Engineer: The site centres on a helix tyrosine that the nanobody approaches from both CDR1 and CDR3. It belongs to a putative addiction module antidote protein from Duganella lactea.

The target sequence is: MPDYHPYDFAAALVDAASIKTFLSEALQPGDMRYFSAALTIVGRSKGITELAVKTALPHEQIAAALTAPDNLRSATTCAILQAIGLQLHPSSAS

The starting nanobody is: QVQLVESGGGLVQAGGSLRLSCAASGRTFSYYTMGWFRQAPGKERESVAAISTSGRPLHYADSVKGRFTISRDNSKNTVYLQMNSLKPEDTAVYYCAALVPGAVITVGNAIYWGQGTQVTVSS

Predicted structure:
């Protein structure tokens, strides 16, 4: 898969579909520091507007949860992943 | 987890060349954007170069463009920095770092760091 220019990658995350693809690929290394860092990239993206609609959560709450250091433990993060059809299960982490 | 170990630093005269290597442990090296950063005495750590997961250079600092070349060999879990036409201003500790693809190439976005290797360029 061709790499994107690093400064444009978050700008490409404009909707829930692009976010789902990005986060699905971010699970492949099996490294939760990697996935947590990927969540922070999503939290700075324009696509969180659509996530706010899908989850009925405020845009600011989503951005804060995804960019927080403990974003993997956030109920808001879990709701977002569920809303886009991506579940983080303990079996996938072990 | 990824562990990064730099090598290849040393003392070189201005106009000389050095090749830095960064050996990574772990089976997931190929998933990371890799970068070289440097920190001169009394200065903040700064980005030097970055390379995509597939080996395409993503970034060079203006001060090194045309003189430094980043490359990687995913079969050896290694990233390289070829430094040519070295100047005294290039004197610094050079660090290897791993980032998630799509992260802005900054110190704050690196998730794994090496211990660094000293490069000293004498006039």
């Amino acid at each position: 898969m061709p790499d994107y220019h690093p400064y444009d990658f978050a700008a490409a995350l404009v909707d829930a579909a692009s976010i789902k693809t990005f986060l699905s690929e971010a699970l492949q290394p099996g490294d939760m520091r990697y996935f947590s860092a990927a969540l922070t990239i999503v939290g700075r993206s324009k696509g969180i507007t659509e996530l706010a609609v899908k989850t009925a959560l405020p845009h600011e709450q989503i951005a804060a949860a995804l960019t927080a250091p403990d974003n993997l433990r956030s109920a808001t993060t879990c709701a977002i992943l569920q809303a886009i059809g991506l579940q983080l299960h303990p079996s996938s982490a072990s | 987890q990824v562990q990064l170990v730099e090598s290849g630093g040393g003392l070189v005269q201005a106009g000389g060349s050095l090749r830095l290597s960064c050996a990574a442990s772990g089976r997931t090296f190929s998933y990371y954007t890799m970068g070289w950063f440097r920190q001169a005495p009394g200065k903040e750590r700064e980005s030097v170069a970055a390379i995509s997961t597939s080996g395409r250079p993503l970034h060079y600092a203006d001060s090194v463009k045309g003189r430094f070349t980043i490359s990687r060999d995913n079969s050896k879990n290694t990233v390289y920095l070829q430094m040519n036409s070295l100047k005294p201003e290039d004197t610094a500790v050079y660090y290897c770092a791993a980032l998630v693809p799509g992260a802005v190439i900054t110190v704050g976005n690196a998730i794994y760091w090496g211990q660094g290797t000293q490069v000293t360029v004498s006039s």

Analyst: That is target Y34, with numbering sequential along each chain rather than by an antibody scheme. All structures and binding effects here are computed, not measured. Each step is compared with the template, the best design so far.

Engineer: Take binder swaps T33→D, V100→I, A103→S and V104→L. T33 in CDR1 has no steady contact. In CDR3, V100 packs against target Y34, A37, A38 and I41, while A103 grazes I41 and V104 grazes Y7. Would binding remain the same?

Analyst: No, it is predicted to increase, so this becomes the template. I100 keeps the same partners, perhaps filling their hydrophobic patch better, and L104 reaches target P6 and D8. S103 only brushes the target and D33 has no steady contact. No single swap can take the credit.

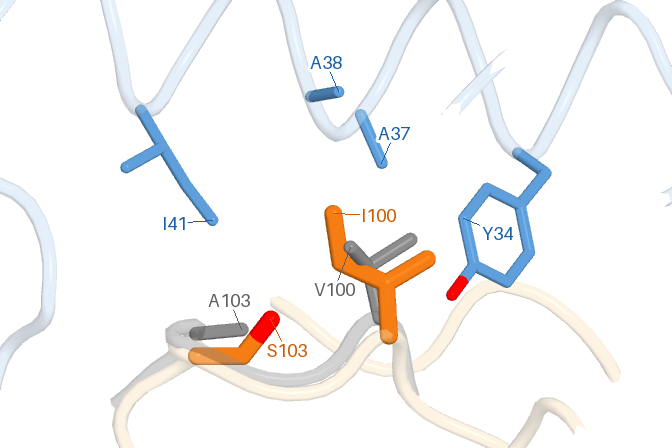
V100→I and A103→S near target Y34, A37, A38 and I41, with old side chains gray, new ones orange and target residues blue. In every panel, a dashed line is a polar contact in that particular model; the text goes by what most predictions agree on, which may be fewer bonds.

Engineer: Y31 in CDR1 lies against target Q28 and P29 and makes a backbone hydrogen bond with Y34. What happens with Y31→N?

Analyst: Binding likely drops sharply, and no reliable pose emerges. The small amide probably cannot replace the ring's packing surface.

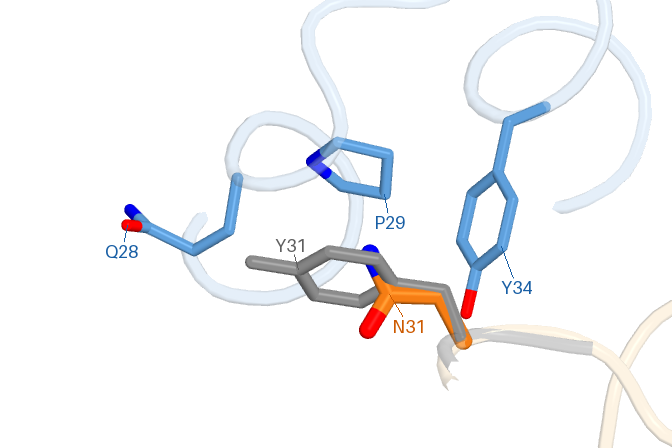
Y31→N laid onto the earlier pose, beside target Q28, P29 and Y34.

Engineer: I100 covers the hydrophobic patch, and S103 brushes target Y7 and I41. How does I100→V with S103→A rank against the template?

Analyst: The template is predicted to bind far more strongly. V100 misses target A38, and binder G102 loses its backbone hydrogen bond to target F9. At least one of the two reversed swaps seems to matter.

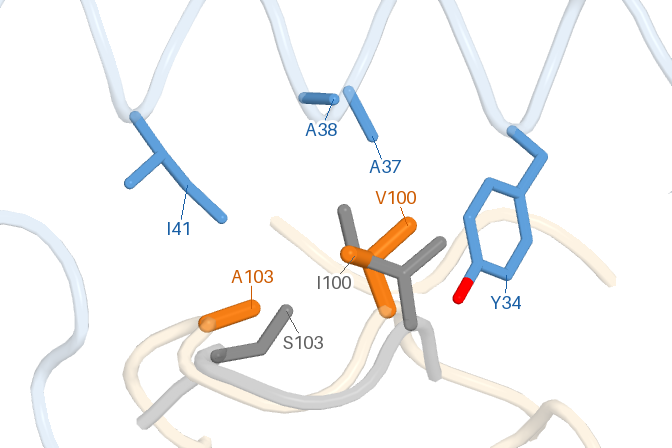
I100→V and S103→A near target Y34, A37, A38 and I41.

Engineer: Neither S54 in CDR2 nor L99 in CDR3 steadily touches the target. Would you expect S54→N with L99→G to help?

Analyst: Yes, predicted binding improves greatly, and both join the template. Neither new residue makes steady contact, but binder D33 now hydrogen-bonds to target Y7. Glycine may let CDR3 settle differently, though the swaps are not separated.

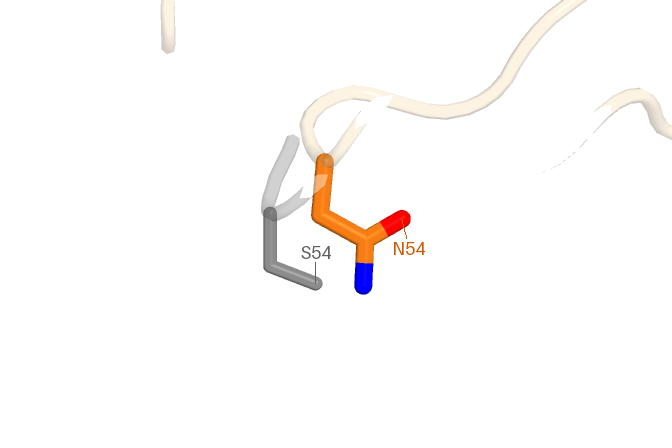
S54→N, with no target residue close enough to draw.

Engineer: S103 now grazes target Y7, I41 and R44, and L104 grazes Y7. Give me a call on S103→L with L104→P.

Analyst: Indifferent; modelled binding is flat, so the template stays. L103 packs against target A37 and I41, but P104 has no steady contact and the hydrogen bonds to target Y7 and F9 disappear. Gains and losses may cancel.

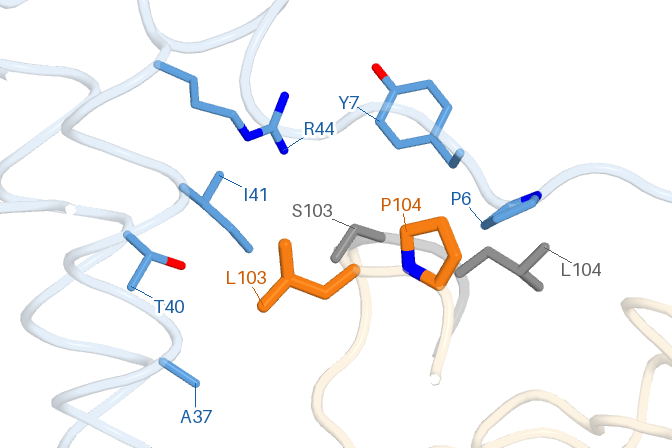
S103→L and L104→P near target P6, Y7, A37, I41 and R44.

Engineer: I111 in CDR3 rests against target R33 and makes a backbone hydrogen bond with it. Does I111→M weaken or strengthen the grip?

Analyst: It weakens the predicted grip. Methionine keeps both interactions and adds target Y34, so the contacts don't explain the loss. Its greater flexibility may carry a cost.

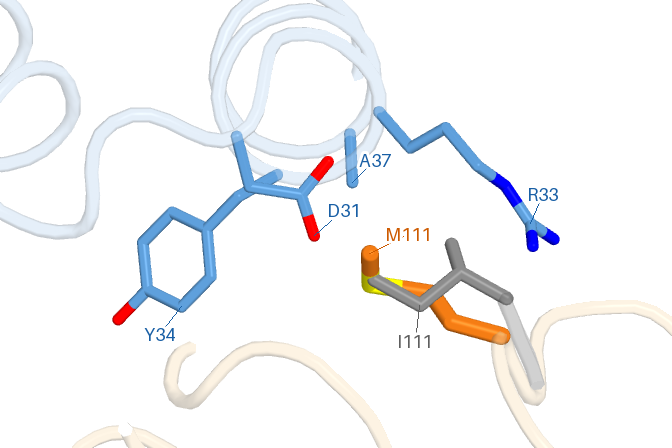
I111→M beside target R33 and Y34.

Engineer: If I111→A, at that same contact with target R33, were the only difference, would binding hold?

Analyst: No, it is expected to fall steeply. The backbone bond survives but the packing goes, suggesting that a methyl group is too short to cover the arginine's hydrocarbon stretch.

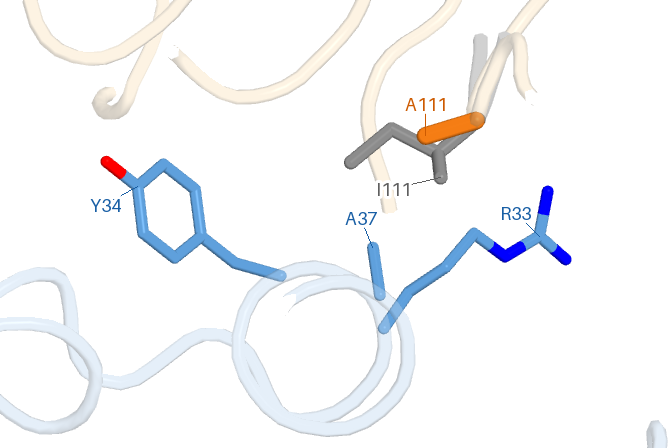
I111→A beside target R33, Y34 and A37.

Engineer: T28 in CDR1 skims target P29. Y112 in CDR3 hydrogen-bonds to target D31 and packs against D31 and R33. What happens with T28→Y and Y112→E?

Analyst: Binding likely goes far down. Y28 gains packing with target Q28 and P29 and a hydrogen bond to Q28's backbone, while E112 forms a salt bridge with R33. These may not repay losing the tyrosine and placing an acid near D31, though either swap could be responsible.

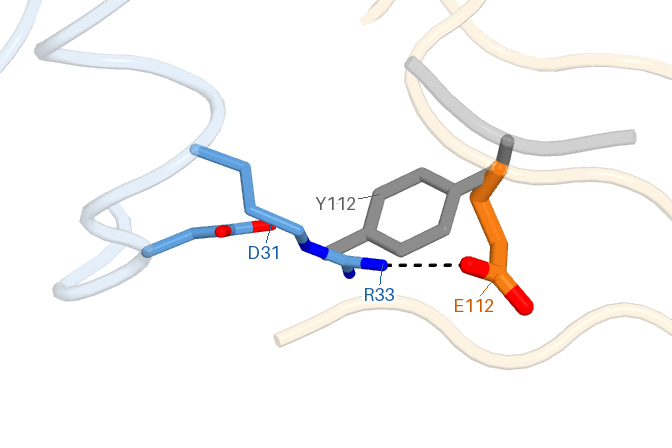
Y112→E beside target D31 and R33.

Engineer: Y32 in CDR1 also hydrogen-bonds to target D31, and it leans on Y34. Which binds more strongly, Y32→N or the template?

Analyst: The template, by a wide predicted margin; the variant has no dependable pose. Asparagine can form hydrogen bonds, but probably lacks the reach and surface to serve both partners.

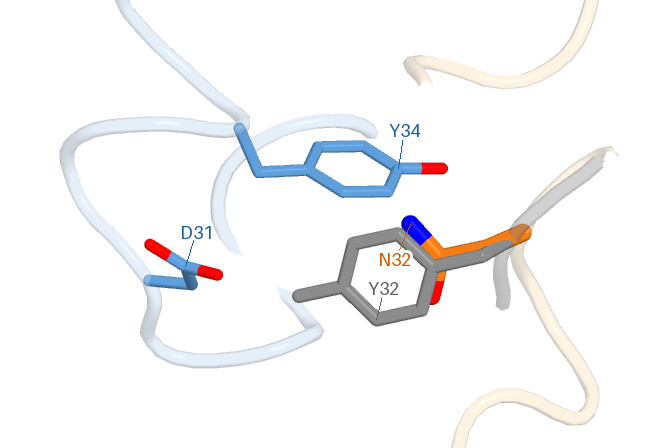
Y32→N laid onto the earlier pose, beside target D31 and Y34.

Engineer: G102 in CDR3 has only its backbone-to-backbone hydrogen bond with target F9. Would you expect G102→Y to help?

Analyst: Yes, it should help, by the prediction, and it enters the template. The bond remains, and the ring packs among target F9, F22, Y34 and I41, apparently filling a hydrophobic pocket that glycine leaves empty. Binder Y31 gives up its packing against Y34.

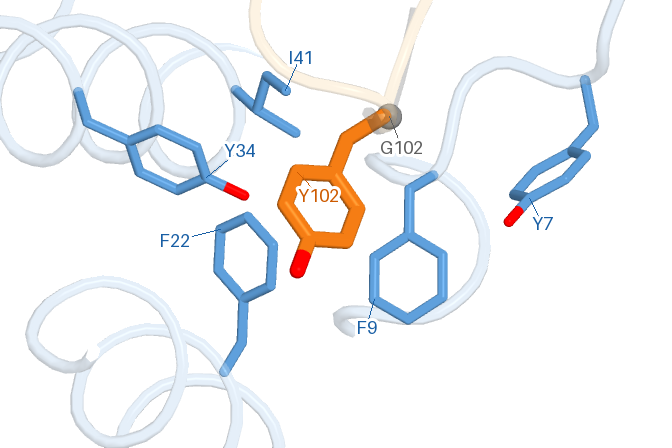
G102→Y among target Y7, F9, F22, Y34 and I41.

Engineer: Y31 touches target P29, I100 the hydrophobic patch, P101 Y34, and L104 P6. What is your call on Y31→N, I100→P, P101→G and L104→P together?

Analyst: Cut; computed binding worsens greatly. The pose shifts, and despite new hydrogen bonds to target Y34, P100 packs against only that residue and binder Y102 loses its bond to F9. Moving two prolines into CDR3 and one out probably reshapes the loop.

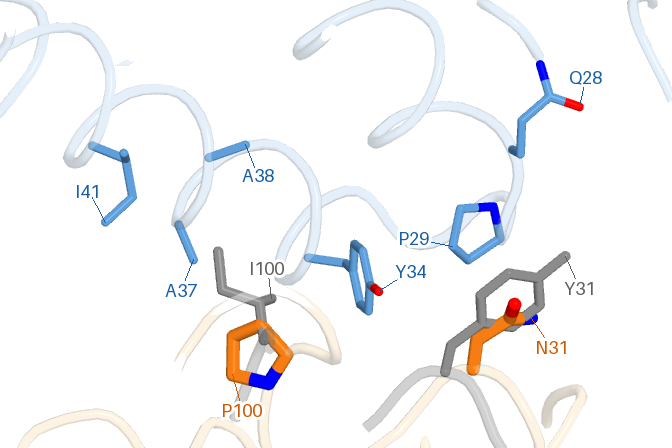
I100→P and Y31→N near target Q28, P29, Y34, A37, A38 and I41.

Engineer: L58 in CDR2 grazes target Y4, I100 covers the patch, S103 now touches D8, and Y112 holds D31 and R33. Do L58→F, I100→D, S103→N and Y112→W weaken or strengthen the grip?

Analyst: They weaken it severely in the prediction, leaving no trustworthy pose. A charge on the hydrophobic patch is a plausible cause, but it is one swap among four.

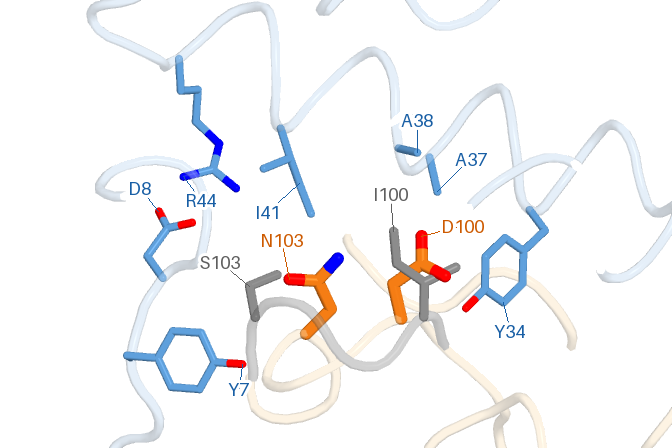
I100→D and S103→N laid onto the earlier pose, near target D8, Y34, A37, A38 and I41.

Engineer: In this template, I111 packs against target R33 and Y34 and keeps its backbone bond. Would I111→Y leave binding unchanged?

Analyst: No, a large decrease is predicted. Y111 still touches R33 but loses the bond, and the pose shifts. Binder Y32 lets go of target D31, and I100 leaves A37 and A38. The ring seems too bulky, so isoleucine appears to fit better than smaller, larger or more flexible alternatives.

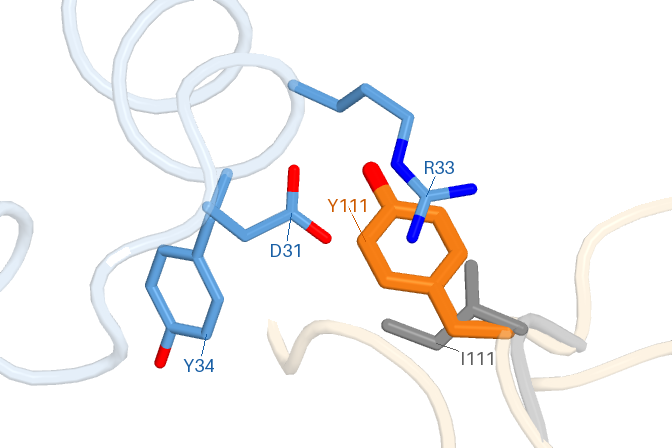
I111→Y near target D31, R33 and Y34, with the old binder laid onto the new pose.

Engineer: S103 sits against target D8. What happens with S103→L alone?

Analyst: Binding likely stays put, and the template keeps serine. Leucine adds target I41 without evident benefit, suggesting a tolerant position.

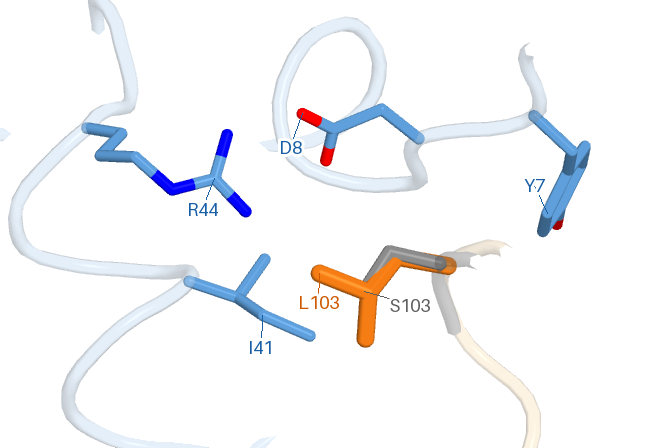
S103→L near target Y7, D8, I41 and R44.

Engineer: T28 skims target P29, Y102 fills the pocket, S103 touches D8, and Y112 holds D31 and R33. Rank T28→V, Y102→I, S103→T and Y112→L, together, against the template.

Analyst: The template appears far stronger, and the variant finds no convincing pose. Losing two well-packed rings is the likely reason, though their shares cannot be separated.

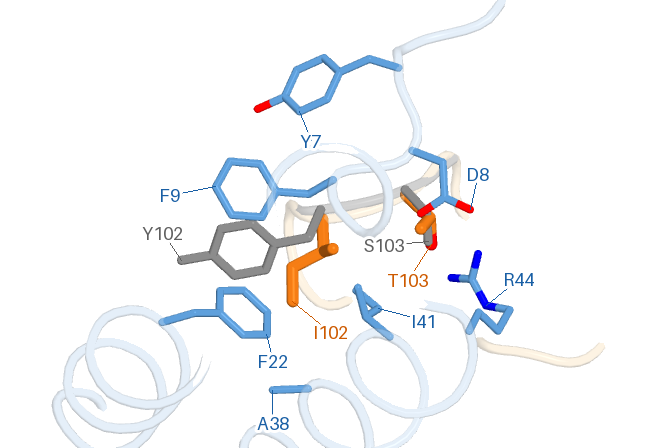
Y102→I and S103→T laid onto the earlier pose, near target D8, F9, F22 and I41.

Engineer: P57 in CDR2 makes no steady contact. Would you expect P57→G to help?

Analyst: No, it is predicted to hinder engagement. Glycine makes no steady contact either, so the interface offers no explanation. Proline may hold the loop in a useful shape.

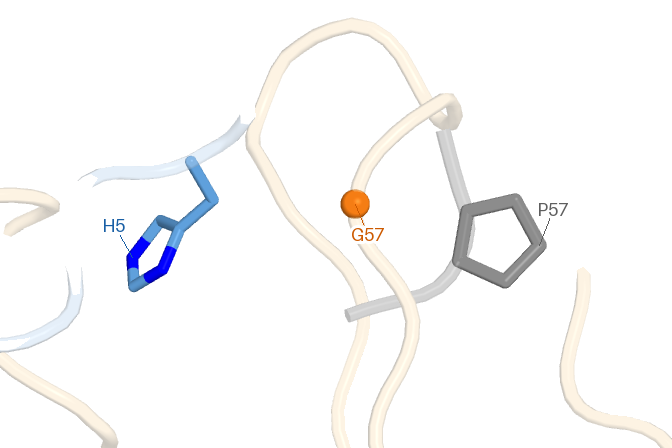
P57→G near target H5.

Engineer: Y32 and Y112 both hydrogen-bond to target D31, while packing against Y34 and R33 respectively. Your call on Y32→V with Y112→V?

Analyst: Cut; predicted binding is far worse, with no reliable pose. Valine has neither hydroxyl nor ring, so the target's aspartate presumably loses both partners.

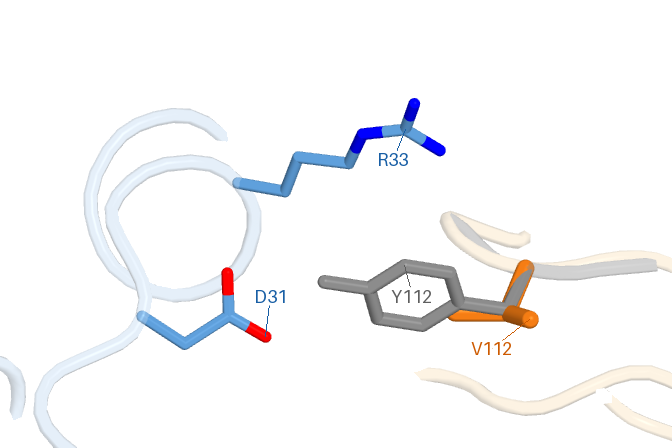
Y112→V laid onto the earlier pose, beside target D31 and R33.

Engineer: I100 covers the patch, and I111 lies against target R33 and Y34. Do I100→Q and I111→N weaken or strengthen the grip?

Analyst: They greatly weaken the modelled grip, and the pose becomes uncertain. Polar amides probably pay to shed water where isoleucines pack readily.

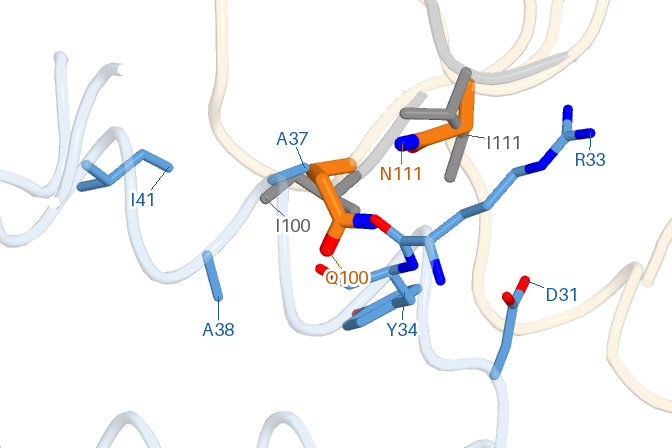
I100→Q and I111→N laid onto the earlier pose, near target R33, Y34, A37, A38 and I41.

Engineer: Y102 packs among target F9, F22, Y34 and I41, with its backbone bonded to F9. With Y102→F, would binding remain the same?

Analyst: Yes, it is predicted to stay about the same, so the template keeps tyrosine. Phenylalanine retains all those contacts, suggesting that the ring matters and the hydroxyl is dispensable.

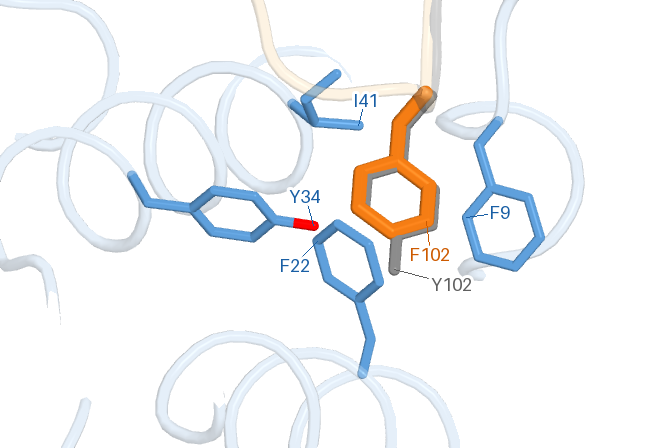
Y102→F among target F9, F22, Y34 and I41.

Engineer: Which design comes out best overall?

Analyst: The template carrying T33→D, S54→N, L99→G, V100→I, G102→Y, A103→S and V104→L, which is predicted to bind far better than the start.

Its sequence is: QVQLVESGGGLVQAGGSLRLSCAASGRTFSYYDMGWFRQAPGKERESVAAISTNGRPLHYADSVKGRFTISRDNSKNTVYLQMNSLKPEDTAVYYCAAGIPYSLITVGNAIYWGQGTQVTVSS

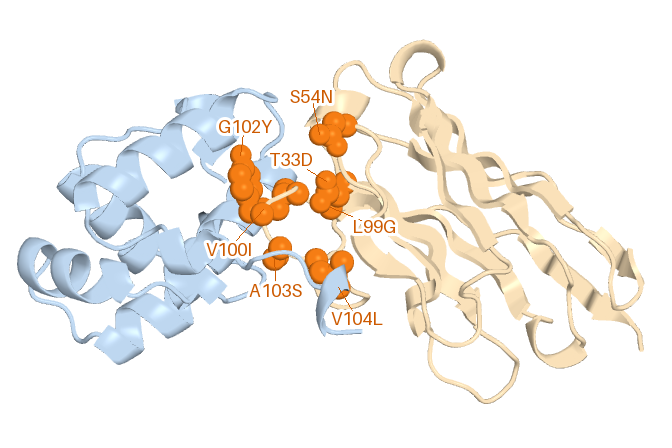
The whole final complex, with the target pale blue, the binder pale orange and side chains that differ from the start as orange spheres.

Engineer: So what does this target want from a binder?

Analyst: The predictions favor hydrophobic packing around target Y34. On the binder, that means isoleucine at 100 against target A37, A38 and I41, P101 beside it, and an aromatic ring at 102 in the F9 and F22 pocket, with its backbone bond intact. They also favor isoleucine at 111 against target R33, tyrosine at 31 by P29, and tyrosines at 32 and 112 hydrogen-bonding to D31.

Position 103 accepts serine or leucine. Away from the contacts, P57 and the pairing of N54 with G99 look worth keeping. The predictions argue against resizing 111 or giving up the interface rings and, from combined swaps only, against polar residues at 100 or rearranged prolines in CDR3.